# Fitting a nanobody to a DUF6194 protein

The surface this nanobody covered combined a short strand and its flanking loops with a helical face bearing aromatic and charged side chains. It belonged to a DUF6194 domain-containing protein from Pseudonocardia alni.

Target sequence: MLTCRQGWATVVRSDVNDTASDLDRPGAFRLNIGLPTARYRELFPTDPGIDPTTRDVLFPHPVHAAHRWVAVVQPDTTWPRVRELLDDAYDFAVRKHDNAIRRVHRMS

Starting nanobody: QVQLQESGGGLVQAGGSLRLSCAASGSFSRILETGWYRQAPGKQRELVAAIDFKGGTQYANSVKGRFTISRDNAANTVYLQMNSLKPEDTAVYYCNVLLVTSDGFVARYWGQGTQVTVSS

Structure prediction before any mutation:
Amino acid sequence: MLTCRQGWATVVRSDVNDTASDLDRPGAFRLNIGLPTARYRELFPTDPGIDPTTRDVLFPHPVHAAHRWVAVVQPDTTWPRVRELLDDAYDFAVRKHDNAIRRVHRMS
Amino acid sequence: QVQLQESGGGLVQAGGSLRLSCAASGSFSRILETGWYRQAPGKQRELVAAIDFKGGTQYANSVKGRFTISRDNAANTVYLQMNSLKPEDTAVYYCNVLLVTSDGFVARYWGQGTQVTVSS
Repeated sequence: MLTCRQGWATVVRSDVNDTASDLDRPGAFRLNIGLPTARYRELFPTDPGIDPTTRDVLFPHPVHAAHRWVAVVQPDTTWPRVRELLDDAYDFAVRKHDNAIRRVHRMS
Repeated sequence: QVQLQESGGGLVQAGGSLRLSCAASGSFSRILETGWYRQAPGKQRELVAAIDFKGGTQYANSVKGRFTISRDNAANTVYLQMNSLKPEDTAVYYCNVLLVTSDGFVARYWGQGTQVTVSS
């Protein structure tokens, strides 16, 4: 069974290395998700101008939007949609891994 | 390292009940979601039930009202109570855990699978 642990999604819980979302609040965390470009463009065809401290709202990652990362602080009502994005990111990461293996095998 | 301990399952007559359990152990900071998927011979794996970090639950339409997912935080264990079982519920049931590692990465883990067989 394939398990992908590469950086397709992360959770940050403090402002130590990232102050964009005001995470030094009790229980605060931000979930970050690396998306396929097509999926990202569907969500954010233009900059939505969303305050990255806003809870339960998807927004472009404050630093890594150029790499098609999105973020959400403390998902709640958005969790069903966020889970779909996590599934997309996981599947994308798995496909990239499998394609890299195929390239290596063809070159041998 | 994260390990999943699955238990439950077996052979039961139609109308019977079974209870599956899934416990995650090892090095992780939190669980985002735990659930069960099932796969019958010749079919694709499908979601059966899931419980998220907020306590929200999700069920496949085919099991609503018959299956209940629950969490025991003290035992760090998630349970699937399966009542009114039908032959169509026969499948291998896989625990799936979506969690955050201690260094902040999201990871997905699958159990070994537990056979559930419902005889008519």

At the start, the binder's CDR3 ran alongside target residues W8 to V11, while CDR1 and CDR2 gathered around the target's F29, W79 and R83. Numbering is sequential along each chain, with no antibody scheme applied.

However plausible they look, all the structures and binding effects here were computed, not measured. Each design was built on the current lead and compared with it, beginning with the starting nanobody.

## 1. R108->D

It seemed from the prediction that R108->D, in CDR3, left affinity lower. The arginine had formed a salt bridge with target D87 and rested against target Y90. Aspartate kept neither contact and only grazed target R83. A short, negative side chain was probably a poor partner for D87.

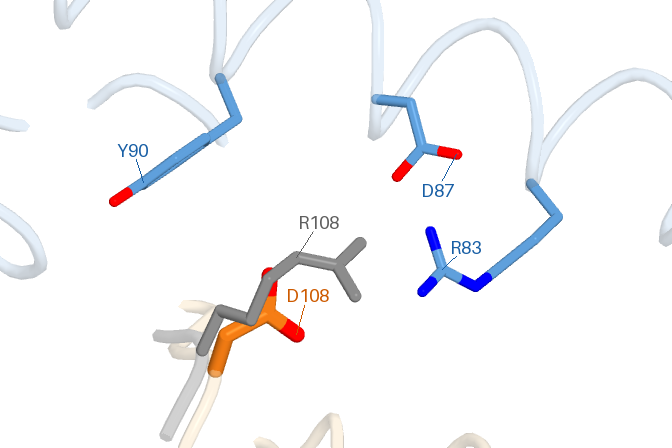
R108->D near target R83, D87 and Y90, with the old side chain in gray, the new one in orange and target residues in blue. Only one of the repeated predictions is pictured each time, with dashes for its possible hydrogen bonds; the discussion ignores those that don't recur across predictions.

## 2. G104->R

G104->R, also in CDR3, was evaluated for its predicted effect on binding, and the call was unfavorable. Both residues made the same backbone hydrogen bond to target V11, so the contacts did not explain the drop. Bringing a positive charge near target R13 may have contributed.

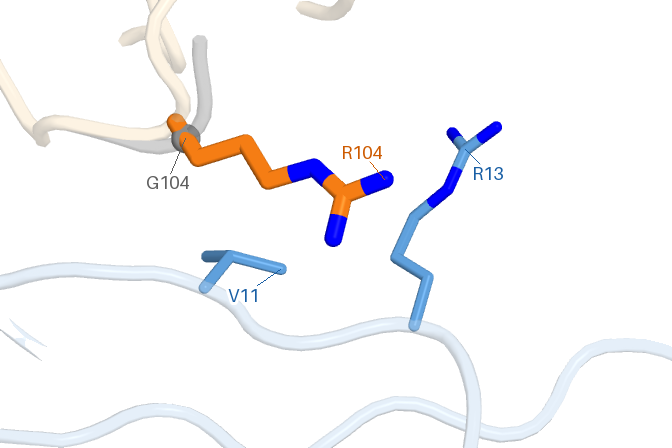
G104->R beside target V11 and R13.

## 3. L32->I, D52->L and V100->A

Together, L32->I (CDR1), D52->L (CDR2) and V100->A (CDR3) were predicted to make a worse binder. Isoleucine leaned more firmly on target W79, while positions 52 and 100 still met target W79 and V11, respectively. Elsewhere, packing was lost between binder E33 and target R83, binder F53 and target W79, and binder R108 and target Y90. The combination may have unsettled its neighbors.

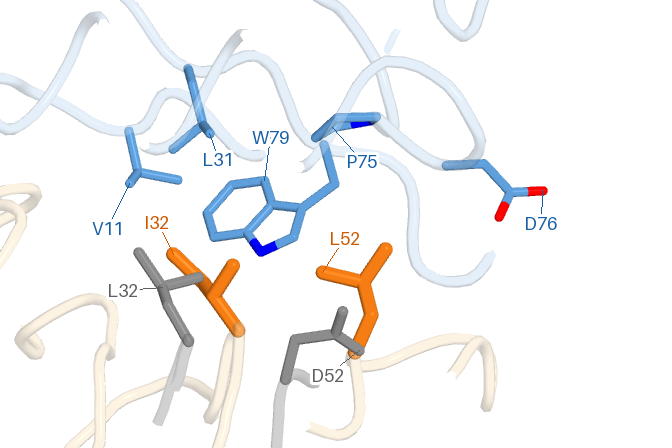
D52->L and L32->I with target V11, L31, P75, D76 and W79.

## 4. F53->T and A107->W

What F53->T (CDR2) and A107->W (CDR3) produced in the model was essentially unaltered binding. Threonine gave up the phenylalanine's packing against target F29, P75 and W79. Tryptophan reached target T3, where alanine had only brushed target W8. The binder's framework residues Y37 and R45 also engaged target D87 and D91, so gains and losses may have canceled. The lead stayed as it was.

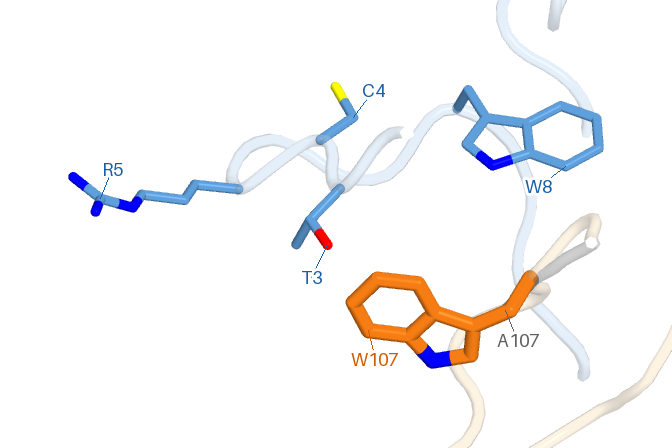
A107->W with target T3, C4, R5 and W8.

## 5. F53->N

Carrying F53->N alone, the modelled complex appeared more stable than the current lead. Like threonine, asparagine made no lasting target contact in place of the ring's packing. However, binder L32 settled against target W79, and binder Y37 hydrogen-bonded to target D87. Removing the bulky ring may have let the nanobody seat differently. This design became the current lead.

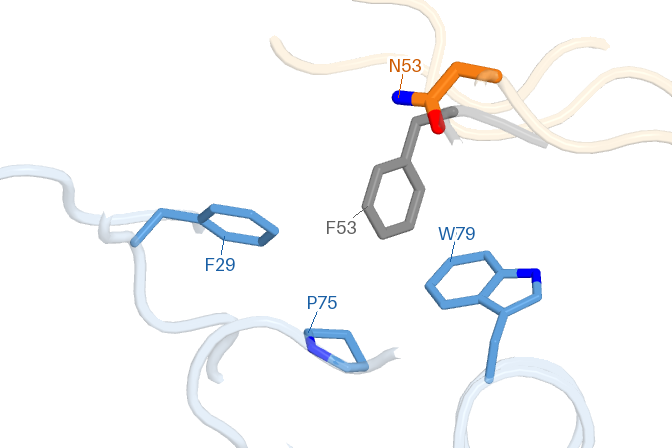
F53->N with target F29, P75 and W79.

## 6. E33->V, Q58->W and G104->Y

The binder with E33->V (CDR1), Q58->W (CDR2) and G104->Y (CDR3) was expected to bind far less avidly than the current lead. No reliable docked arrangement emerged. Binder E33 had hydrogen-bonded to target W79 and formed a salt bridge with target R83, neither of which a valine side chain can do. Binder Q58 had also bonded to that arginine, and G104 to the target's V11 backbone. Losing the polar partners was a plausible cause, though no substitution was isolated.

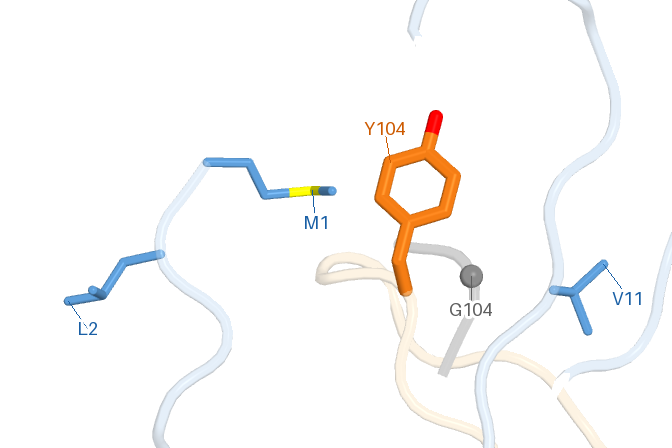
G104->Y with target M1, L2 and V11.

## 7. V100->T, F105->Y and V106->S

The CDR3 substitutions V100->T, F105->Y and V106->S seemed to leave predicted affinity much lower. Again, the binder could not be placed with confidence. Binder V100 had lain against target V11, F105 against target Q6, G7 and T10, and V106 along target W8 to T10. Each replacement introduced a hydroxyl, which may have been costly where nonpolar side chains had been packing.

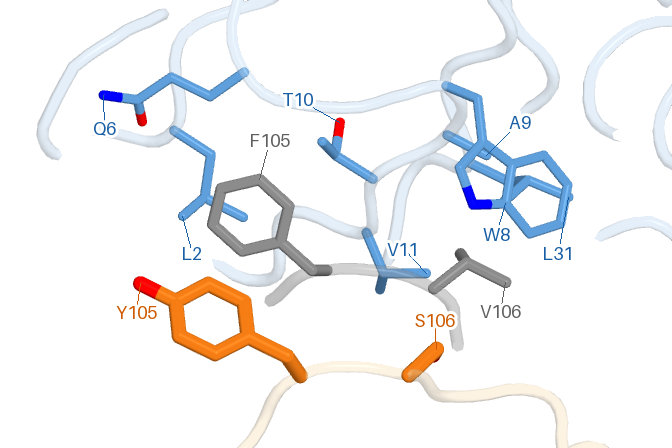
V106->S and F105->Y laid onto the earlier design's pose, with target Q6, W8, A9, T10 and V11.

## 8. R30->F

When R30->F in CDR1 was assessed, the computed verdict was unfavorable. Phenylalanine removed a positive charge close to target R13 and packed against target V11, R13 and F29, while binder S29 gained a hydrogen bond to that arginine. But binder Y37 and R45 lost their links to target D87 and D91. The local gain may not have covered the framework's loss.

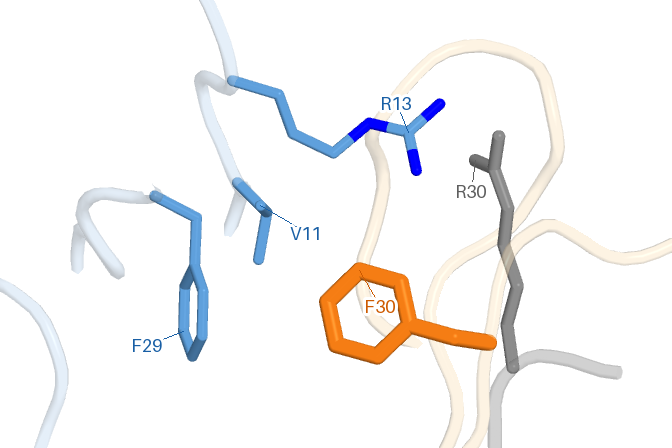
R30->F among target V11, R13 and F29.

## 9. T101->R

T101->R in CDR3 was predicted to give a much worse binder. Neither residue held a consistent target contact. Binder Y37 stopped packing on target D87, and binder Q58 on target P80, but these changes hardly explained so large a drop. An effect on the loop's shape was one possibility.

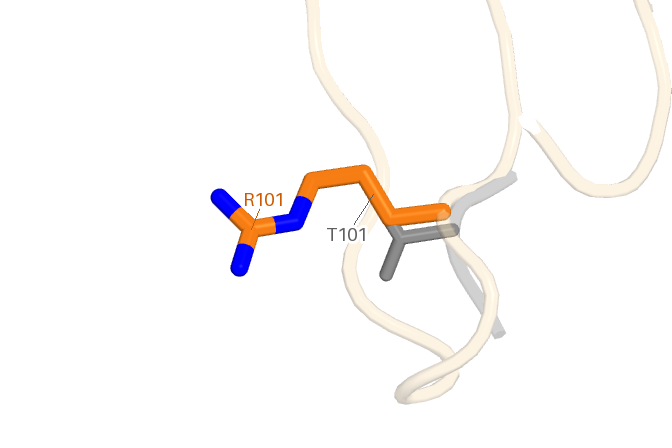
T101->R, with no target residue close enough to be drawn.

## 10. R30->F, K54->N and Q58->R

Combining R30->F with the CDR2 substitutions K54->N and Q58->R produced tighter predicted binding. Binder F30 made the same contacts as in design 8, and the same framework links disappeared. This time, N54 hydrogen-bonded to the backbone of target P75, where lysine had only skimmed target D76, and binder D52 returned to target W79.

Binder R58 traded glutamine's hydrogen bond to target R83 for a close approach of like charges, which offered no obvious benefit. Since R30->F alone had scored worse, the CDR2 pair evidently made the difference, but their shares could not be separated. All three were carried into the new lead.

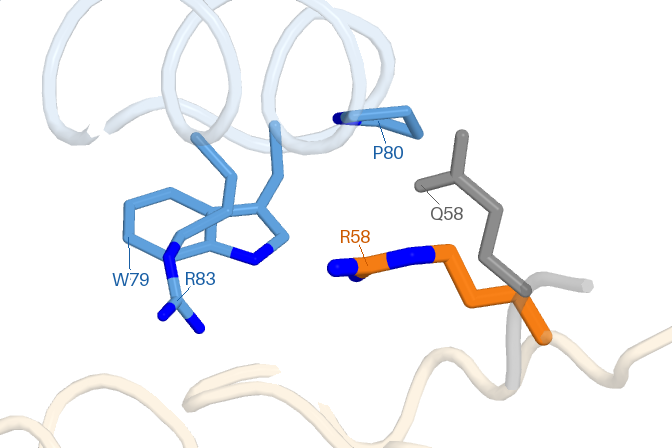
Q58->R beside target W79, P80 and R83.

## 11. G104->D and R108->P

With G104->D and R108->P in CDR3, the complex was predicted to be more stable than the current lead. Aspartate kept the backbone bond to target V11 and added a salt bridge with target R13, consistent with arginine's poor showing here in design 2. Binder R108 had by now come close to the like-charged target R83. Proline removed that repulsion and still packed on target Y90. Either substitution could have helped, and both entered the lead.

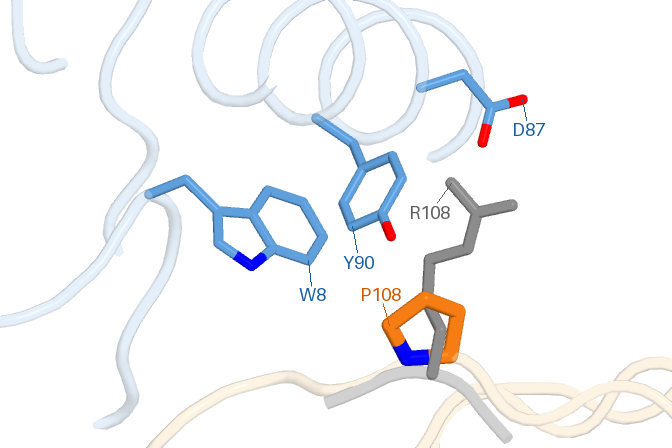
R108->P with target W8, D87 and Y90.

## 12. L98->P

The model indicated that the binder with L98->P, in CDR3, should bind far less avidly than the current lead. Leucine had packed against target W79 and R83, whereas proline scarcely reached the arginine. A new hydrogen bond from binder Y37 to target R83 did not compensate. Proline lacks both leucine's reach and a backbone NH, so it may also have distorted the base of the loop.

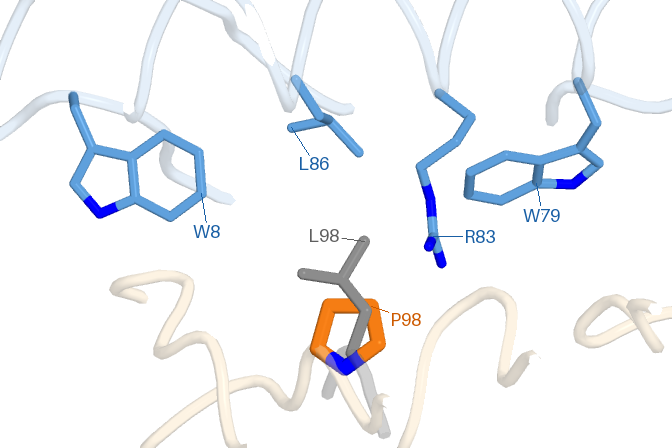
L98->P with target W8, W79, R83 and L86.

## 13. L32->Y and V100->L

It seemed that L32->Y (CDR1) and V100->L (CDR3) left computed affinity far lower. The model found no dependable binding position. Binder L32 had fitted against target F29 and W79, and V100 against target V11. Both replacements were larger, so crowding was a reasonable guess, although either could have been responsible.

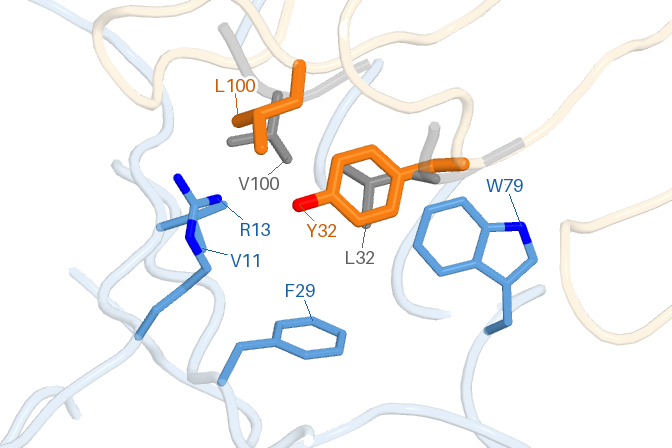
L32->Y and V100->L with target V11, R13, F29 and W79.

## 14. F30->Y and P108->N

For F30->Y (CDR1) and P108->N (CDR3), the predicted effect on binding was judged unfavorable. Tyrosine kept the phenylalanine's contact with target R13 but lost target F29. Asparagine gave up proline's packing on target Y90 and just grazed target R83. Each more polar residue surrendered an aromatic partner, which probably accounted for the decline.

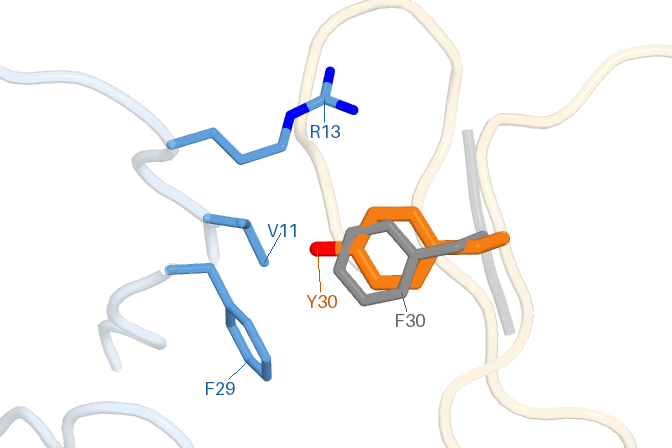
F30->Y beside target V11, R13 and F29.

## 15. F105->L

F105->L in CDR3 was probably a neutral change, according to the prediction. Phenylalanine had covered target Q6, G7 and T10, while leucine only brushed target A9 and T10. The ring's packing apparently contributed little that leucine could not match. The lead kept F105.

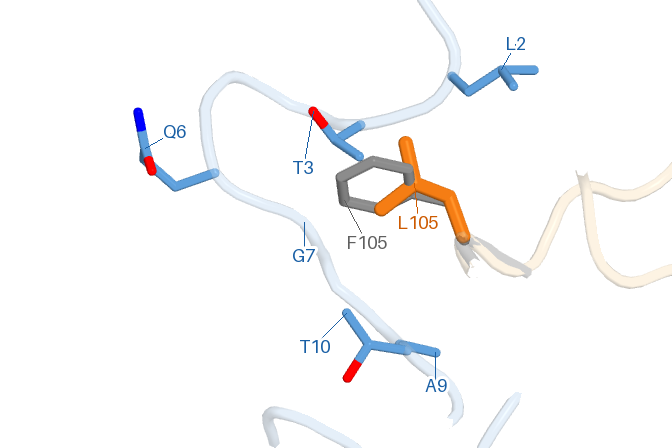
F105->L with target Q6, G7, A9 and T10.

## 16. D104->I and V106->Y

What D104->I and V106->Y produced in CDR3 was much weaker modelled binding. Isoleucine lost both the salt bridge to target R13 and the backbone bond to target V11. Tyrosine hardly met target W8, whereas valine had packed along target W8 to T10 and made backbone hydrogen bonds to W8 and A9. The loop appeared to have peeled away from the target strand.

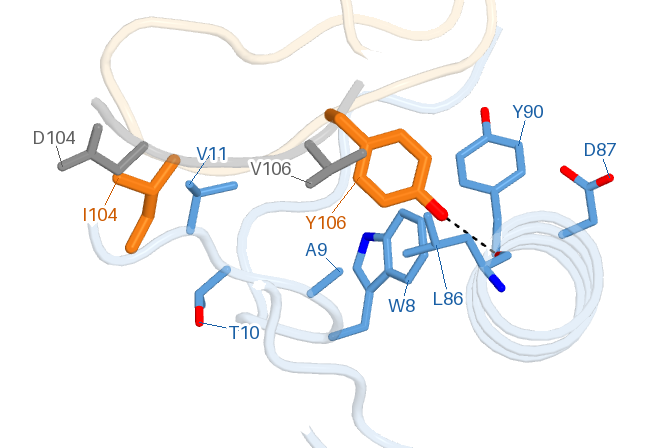
V106->Y and D104->I with target W8, A9, T10, V11 and Y90.

## 17. N54->G, F105->P and P108->F

Carrying N54->G (CDR2) with F105->P and P108->F (CDR3), the computed complex appeared far less stable than the current lead. Glycine lost the bond to target P75, and P105 met target C4 instead of the phenylalanine's former partners. Binder F108 added target W8 and R83 to the existing Y90 contact. However, binder V106 lost its backbone bond to target W8, and L98 its packing on target R83, suggesting that CDR3 had been displaced.

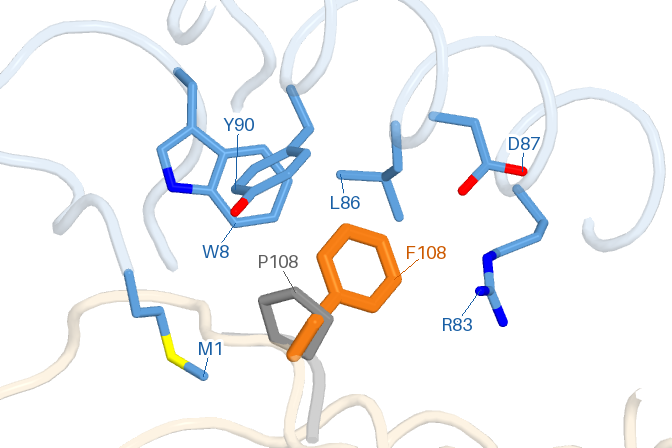
P108->F among target W8, R83, L86, D87 and Y90.

## 18. D52->V and V106->W

The binder with D52->V (CDR2) and V106->W (CDR3) was expected to bind much less avidly than the current lead. Valine packed on target W79, as aspartate had. Tryptophan kept the backbone bond to target A9, left target W8 and reached in toward target L31, I33, V82 and L86. The pose shifted, costing binder E33 its packing on target R83 and N54 its bond to target P75. The large ring probably won its contacts at the expense of the overall fit.

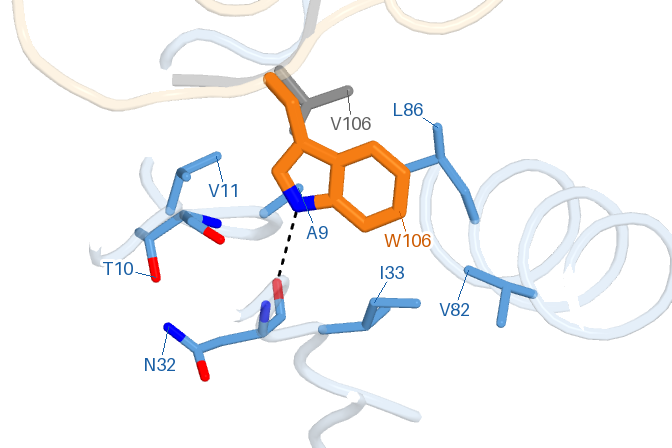
V106->W with target A9, T10, V11, N32, I33, V82 and L86.

## 19. L32->V

In the prediction, L32->V in CDR1 seemed to leave affinity far lower. Leucine had spanned target F29 and W79, but the shorter valine reached only W79. Bridging these aromatic residues appeared important, though that lost contact may not explain the whole drop.

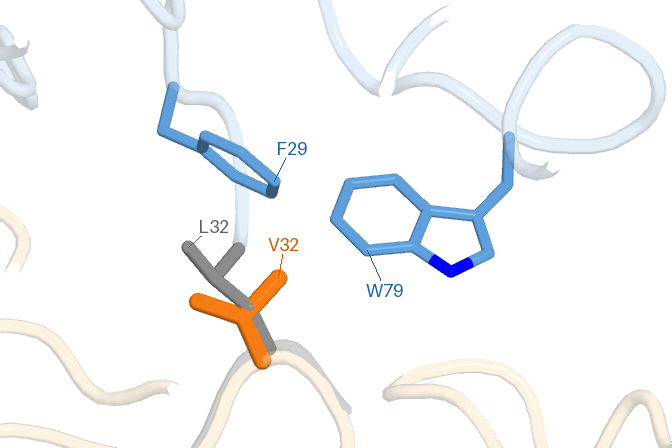
L32->V with target F29 and W79.

## What this target wants from a binder

The best design overall was design 11, predicted to bind far better than the starting nanobody, with a confidently modelled interface. It carried R30->F, F53->N, K54->N, Q58->R, G104->D and R108->P.

Final nanobody: QVQLQESGGGLVQAGGSLRLSCAASGSFSFILETGWYRQAPGKQRELVAAIDNNGGTRYANSVKGRFTISRDNAANTVYLQMNSLKPEDTAVYYCNVLLVTSDDFVAPYWGQGTQVTVSS

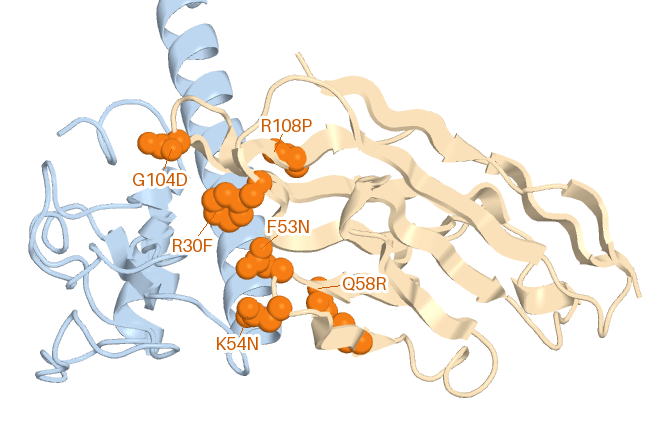
The whole final complex, with the target in pale blue, the binder in pale orange and side chains that differ from the start as orange spheres.

The predictions favored a CDR3 paired backbone to backbone with target A9 and V11, through binder positions 106 and 104. They favored a compact valine at 106 and an acid at 104 facing target R13, with valine at 100 against target V11. Proline at 108 suited target Y90, while position 105 accepted phenylalanine or leucine.

Around target W79, the favored designs had leucine at binder position 32, reaching target F29, and leucine at 98, reaching target R83. Binder E33 supplied polar contacts to both target W79 and R83, although it was never changed alone. Asparagine was preferred to phenylalanine at 53. Phenylalanine at 30 featured in an improvement only alongside N54 and R58.

The predictions argued against shortening binder L32, placing proline at 98, and introducing arginine at 101 or 104 or aspartate at 108. Combinations that put a large aromatic residue at 106, or added hydroxyls across CDR3, also fared poorly. Extra contacts were no guarantee of better predicted binding, especially when they came with a loss of strand pairing or of the fit around target W79 and R83.